A glycine partway along one helix of the target, a CsbD-like domain-containing protein from Actinomycetes, leaves its backbone open to a hydrogen bond from a binder tyrosine. Around it lie leucines, alanines and many lysines, faced by a 92-residue minibinder with three helices. Nothing here is measured: the structures are predictions, and every verdict on binding is inferred from them.

Target sequence: MGTTDDAKNKAEELKGRGKEAAGSLTDDQDLKNEGKGDQAQAQGKQKVTEAADAVKGKIDDVKNKLTGH

Starting binder: SNLEDKENDAKAQEVVDTFIKLLKVIVKIADIVANDEKPDDEDVRVMEKLESNLEMMRDTTRMALRIAKSPKIRRRLRRILRVIRIYLDILN

Structure prediction before any mutation:
Amino acid sequence: MGTTDDAKNKAEELKGRGKEAAGSLTDDQDLKNEGKGDQAQAQGKQKVTEAADAVKGKIDDVKNKLTGH
Amino acid sequence: SNLEDKENDAKAQEVVDTFIKLLKVIVKIADIVANDEKPDDEDVRVMEKLESNLEMMRDTTRMALRIAKSPKIRRRLRRILRVIRIYLDILN
Repeated sequence: MGTTDDAKNKAEELKGRGKEAAGSLTDDQDLKNEGKGDQAQAQGKQKVTEAADAVKGKIDDVKNKLTGH
Repeated sequence: SNLEDKENDAKAQEVVDTFIKLLKVIVKIADIVANDEKPDDEDVRVMEKLESNLEMMRDTTRMALRIAKSPKIRRRLRRILRVIRIYLDILN
């Protein structure tokens, strides 16, 4: 029964580590806009879930390019 | 050959670019889940998607390291693997 509470704790850690990684890998300002999205929280979950699926597709595409020689 | 090396480095750079896209999604999902007043089964499912995506990304990054020649690209790929390891440890 701690799975959902555990998810919140894990999310806090991923968020902090994500901000750190952004500074080392990209100039992307989208990663620096933390805390501005609370009004769109419900819509944000659905949209972000769709984004996660799209990224999975992109990972597959790139992986296939690496093996498709 | 130099042409093959350039093509392979371009594919490896796509892996770097793809990880940056994944990182953006992770930060957005993490922010939403962290601010949720009452995490639910949907939040767990989102975190499971992140874990799966990171595992695929780890494998893909390892494949890119086998062919990348550019020192700059190789350094970024190794950093990506370190970040993925940290994230997978958190998620487990």

Each mutant is built on and compared with the baseline, the best design so far. Mutations always refer to the binder.

## Position 14

E14, in the binder's first helix, lies against target V62 and forms a salt bridge with target K65. What does E14→V do?

The modelled interaction is about as strong as before, and the baseline stays. Valine keeps the V62 contact and loses K65, which suggests that this salt bridge is dispensable.

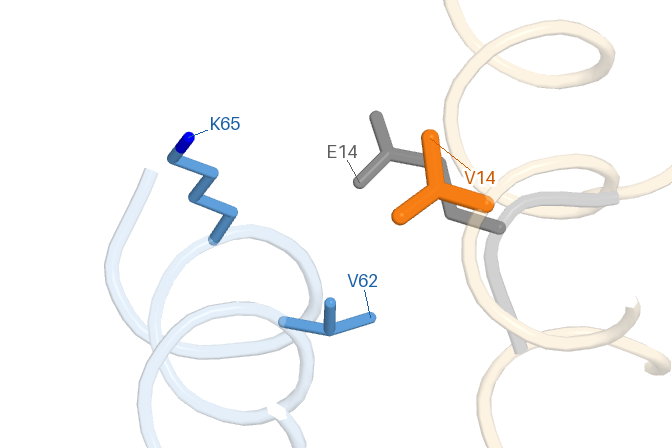
E14→V beside target V62 and K65, with the old side chain gray, the new one orange and target residues blue. Only one of the repeated predictions is pictured each time, with dashes for its possible hydrogen bonds; the text counts only contacts that most of the models share.

## Positions 15, 30 and 90

Binder V15 touches target V62, A30 meets target A11, L14 and K15, and third-helix I90 rests on target K10, E13, L14 and R17. How does V15→F/A30→F/I90→Y fare?

It is far inferior by the score and is dropped. No reliable binding arrangement emerges. Aromatic rings may crowd these sites, but no single mutation can be blamed.

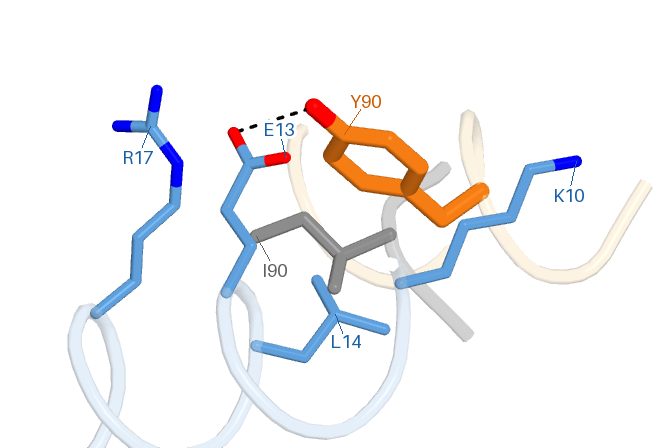
I90→Y with target K10, E13, L14 and R17.

## Position 15

What happens with V15→R alone, replacing the binder valine that lies against target V62?

The modelled interaction gets much weaker, leaving the complex without a trustworthy placement. The baseline keeps valine, whose compact, nonpolar side chain probably suits V62 better than a long, charged one.

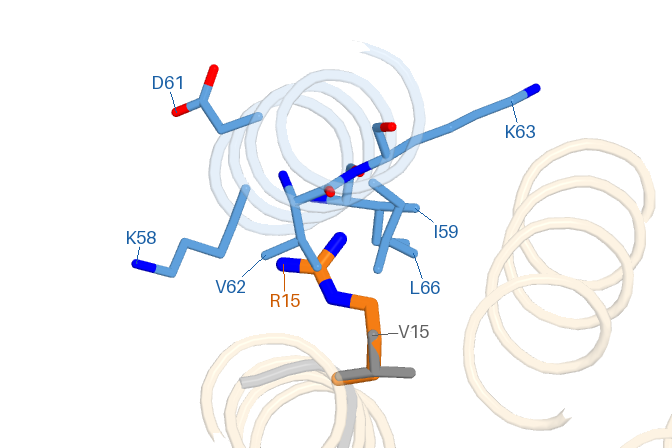
V15→R laid onto the earlier design's pose, near target I59, V62 and L66.

## Position 18

Binder T18, about a helical turn further on, touches target K58 and I59. How does the shorter side chain of T18→S compare?

It is expected to hurt greatly, and threonine stays. The binder's placement again becomes uncertain. Serine keeps the hydroxyl but lacks a methyl group, so that small piece of nonpolar packing may matter.

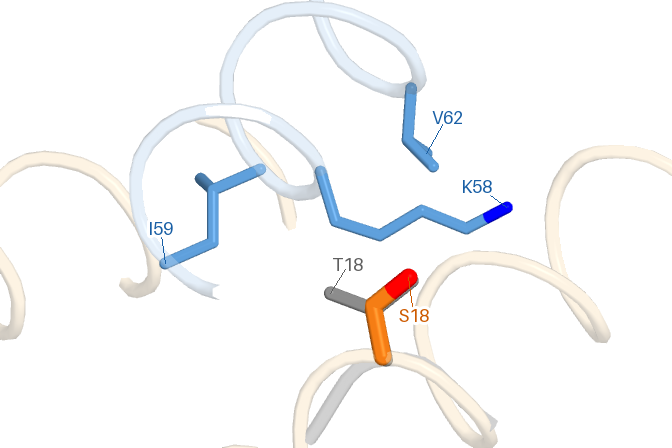
T18→S laid onto the earlier design's pose, with target K58, I59 and V62.

## Positions 15, 30 and 39

Binder V15 contacts target V62, A30 sits against target A11, L14 and K15, and loop residue P39 meets target T4 and K8. What follows from V15→K/A30→Q/P39→Y?

By the score this mutant is far inferior, with no dependable pose, and it is discarded. Every replacement tried for V15 is larger and accompanies a steep decline. That position might explain the result by itself, leaving the other two mutations unjudged.

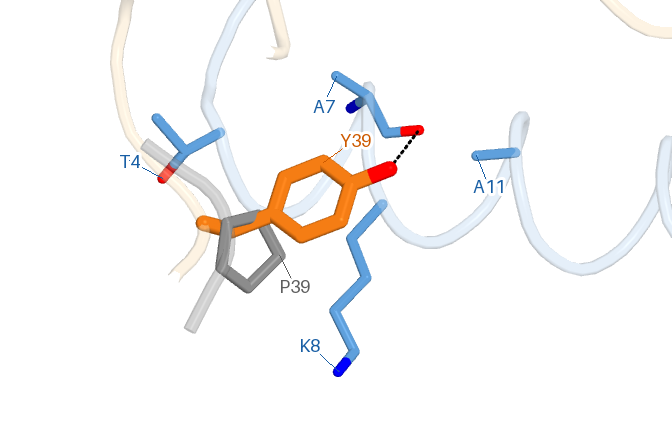
P39→Y with target T4, A7, K8 and A11.

## Position 21

K21, in the binder's first helix, only grazes target V55. What is the effect of K21→R, which keeps the charge?

The modelled interaction gets stronger, and this mutant becomes the baseline. Arginine brushes target V55 and K58. Elsewhere, binder V33 gains target A7 and M47 gains target A11, while binder L23, V27 and A30 lose contacts. The gain belongs to this mutation, but such light contacts do not explain it.

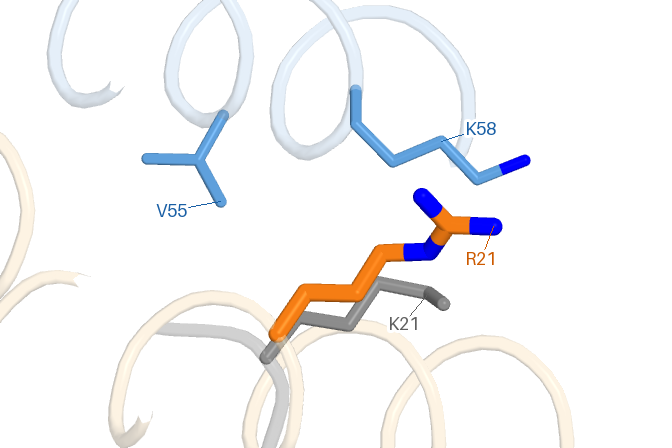
K21→R with target V55 and K58.

## Positions 24, 32 and 80

In the baseline, binder K24 touches target D30 and E34, I32 lies against target G44, K45 and V48, and I80 meets target L25. Where does K24→R/I32→K/I80→V lead?

This combination is expected to hurt badly and is set aside. V80 still reaches target L25, but R24 merely skims target T26, and K32 finds no lasting partner. Trading isoleucine's packing for a positive charge near target K45 is a plausible cause, though it is not tested alone.

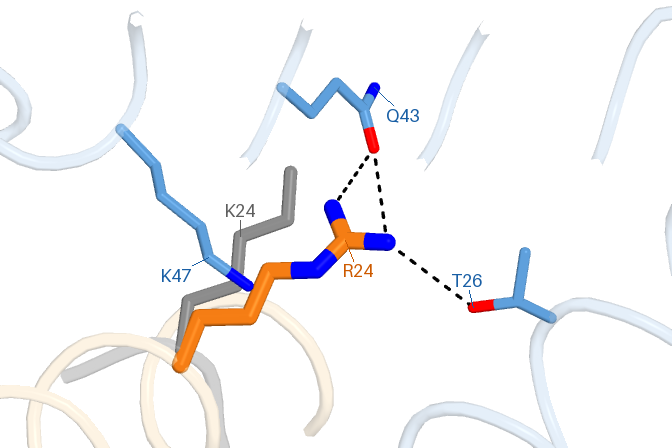
K24→R, with the old binder laid onto the new pose, near target T26, Q43 and K47.

## Positions 48, 87 and 91

Binder E48 touches target M1. Y87 contacts target L14 and G18, hydrogen-bonding to the glycine's backbone, while the backbone of L91 bonds to target K10. How does E48→R/Y87→M/L91→A compare?

The score is essentially level, so the baseline stands. R48 has no stable contact, M87 keeps L14 but loses G18, and A91 retains the backbone bond. The tyrosine's hydrogen bond seems replaceable here, perhaps offset by new contacts from binder L23 and V27.

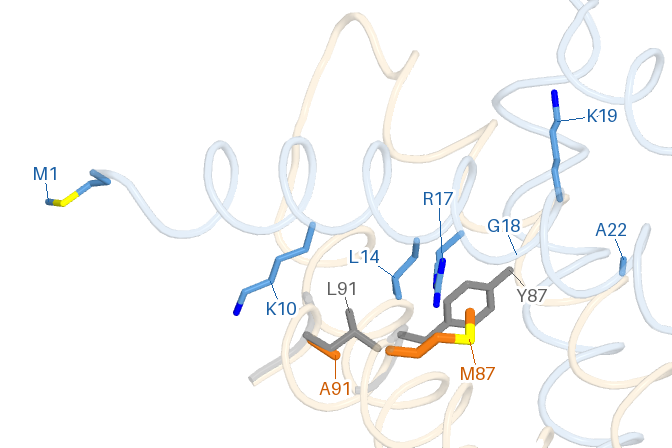
Y87→M/L91→A near target K10, L14, R17 and G18.

## Positions 40, 46 and 91

Binder loop residue D40 forms a salt bridge with target K45, V46 lightly touches target V48 and T49, and L91 bonds through its backbone to target K10. What does D40→A/V46→T/L91→A bring?

The modelled interaction gets weaker, and the mutant is dropped. T46 gains a hydrogen bond to target T49, but A40 loses the salt bridge and A91 hardly reaches K10. Since L91→A is tolerated in the preceding mutant, suspicion leans toward the other two mutations or the combination.

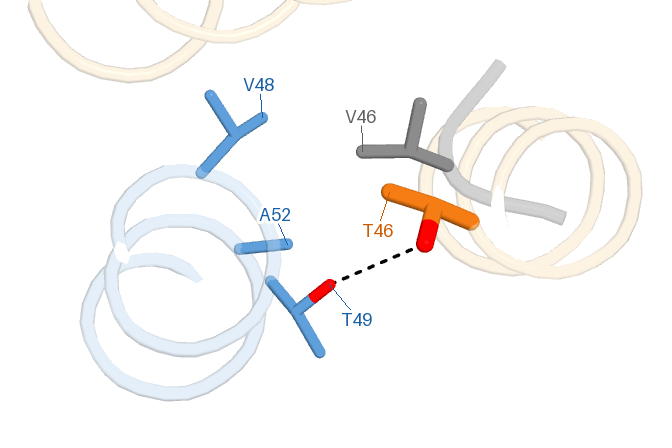
V46→T with target V48, T49 and A52.

## Positions 11, 22 and 64

Binder K11 touches target K65 and L66 and hydrogen-bonds to the K65 backbone. L22 rests on target V55, and A64 on target L66. What comes of K11→Y/L22→A/A64→G?

The mutant is far inferior by the score and goes no further. Its pose is too uncertain to read contacts from. Trimming two side chains may remove nonpolar packing, and glycine can loosen a helix, but these effects cannot be separated from the tyrosine's.

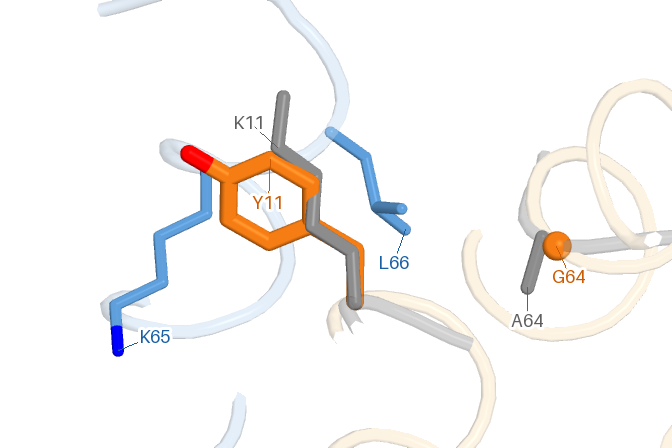
K11→Y/A64→G laid onto the earlier design's pose, with target K65 and L66.

## Position 20

Binder I20, in the first helix, has no consistent target contact in the baseline. Does I20→T make a difference?

It is expected neither to help nor to hurt, and is not kept. Threonine just reaches target D30. With little packing to lose, this position apparently tolerates a polar group.

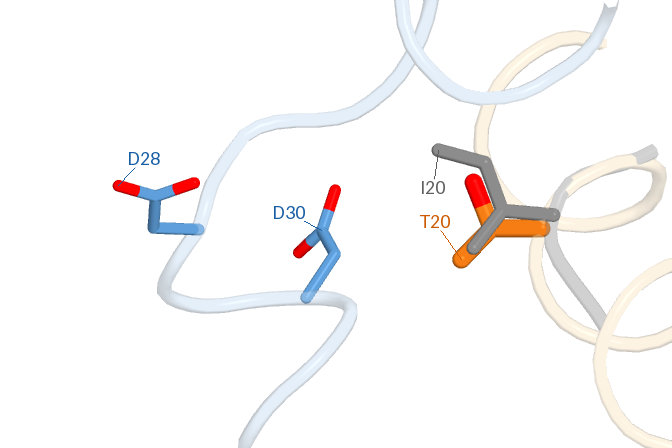
I20→T with target D28 and D30.

## Positions 22, 27 and 53

Binder L22 contacts target V55, and V27 grazes target E34. N53, in the second helix, touches target K56 and hydrogen-bonds to the backbone of target A52. How do the three charges of L22→E/V27→R/N53→D fare?

The modelled interaction holds roughly steady, as does the baseline. E22 now meets target K58, R27 meets target K19, and D53 lies against target V55, K56 and I59. Binder F19 gains target I59 and V62 as T18 loses target K58 and I59. Rearranged packing and nearby target lysines may accommodate the acids, so leucine is not indispensable at 22.

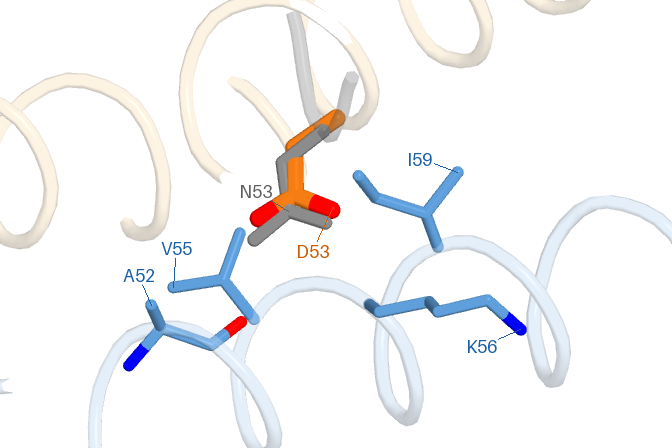
N53→D with target A52, V55, K56 and I59.

## Positions 31, 36 and 39

Binder D31 forms a salt bridge with target K15. In the following loop, D36 pairs with target K45 and bonds through its backbone to target K8, while P39 touches target T4. What is the result of D31→A/D36→K/P39→G?

This mutant is superior by the score and becomes the baseline, retaining K21→R. Both salt bridges go, yet A31 nestles against K15, K36 keeps the backbone bond, and G39 still skims T4. Farther away, binder V15, T18 and F19 gain target L66, V62 and I59 respectively. A more flexible loop may let the helix settle differently, though the credit belongs to the set.

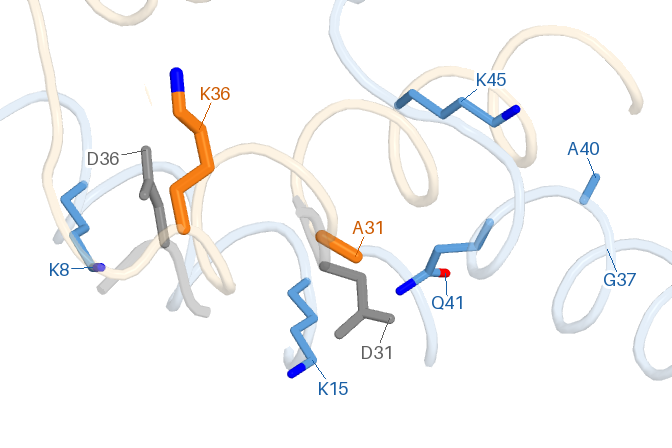
D31→A/D36→K near target K8, K15, Q41 and K45.

## Position 36

Binder K36 holds target K8 through a backbone hydrogen bond. What does reversing its charge with K36→E do?

Little changes by the score, so lysine stays. E36 keeps the backbone bond and forms a salt bridge with target K45, as do binder D40 and D43. Charge here seems secondary, which argues against the lysine's charge explaining the preceding gain.

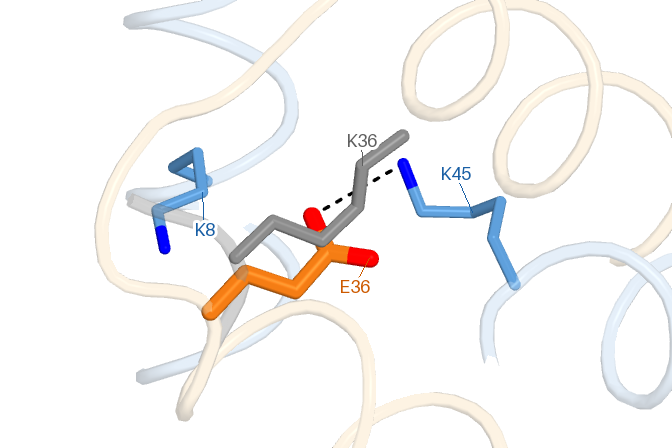
K36→E with target K8 and K45.

## Position 67

Binder I67, in the second helix, leans on target L66. How does I67→K turn out?

The modelled interaction is neither clearly stronger nor weaker, and the baseline is retained. Lysine also contacts L66, probably using its hydrocarbon stem in place of isoleucine's side chain.

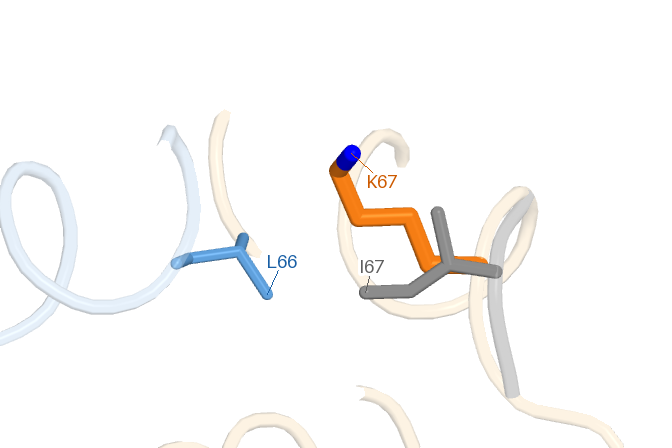
I67→K with target L66.

## Position 42

Binder E42, in the second helix, hydrogen-bonds to target T49. What happens with E42→K?

No appreciable effect is expected, and the mutation is not adopted. Lysine loses the bond and only brushes target Q46, suggesting that the bond contributes little.

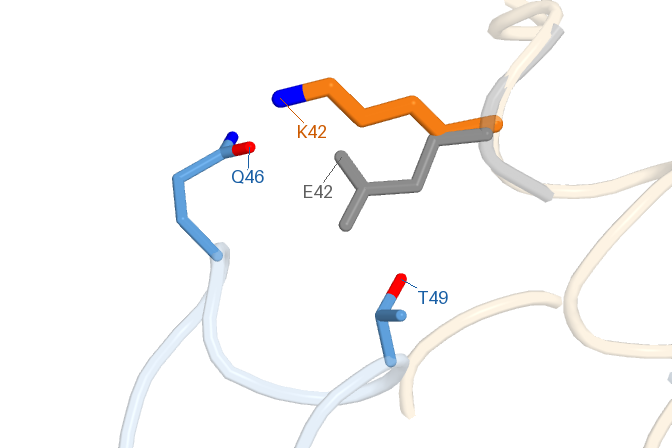
E42→K with target Q46 and T49.

## The resulting design

The best design carries K21→R/D31→A/D36→K/P39→G. It is far superior to the start by the score, and its interface is predicted with confidence.

Final binder: SNLEDKENDAKAQEVVDTFIRLLKVIVKIAAIVANKEKGDDEDVRVMEKLESNLEMMRDTTRMALRIAKSPKIRRRLRRILRVIRIYLDILN

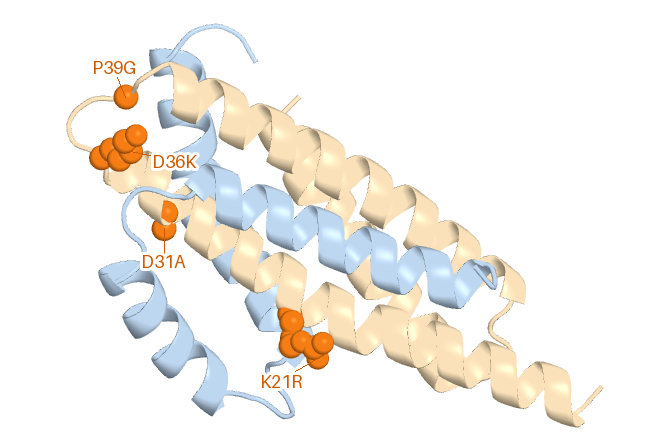
The whole final complex, with the target pale blue, the binder pale orange and side chains that differ from the start as orange spheres.

## What the target asks of a binder

The predictions favor a long, largely nonpolar contact along the binder's first helix. The clearest preferences are compact valine at 15 and threonine at 18, facing the patch of target V62 and L66, with binder F19 alongside. Binder I29 and I32 cover target V48, while A30, V33 and A34 fit around target A11. Binder M47, Y87 and I90 add packing around target A11 and L14. Evidence for these latter positions comes only from contacts or combined mutations.

The predictions also favor arginine at 21 and the combination of A31, K36 and G39. They are fairly indifferent to the replacements tried at binder positions 14, 20, 36, 42 and 67, and extra salt bridges to this lysine-rich target bring no clear predicted gain. They argue against arginine at 15 and serine at 18 and, less certainly, against other large residues at 15, bulk at 30 or lysine at 32.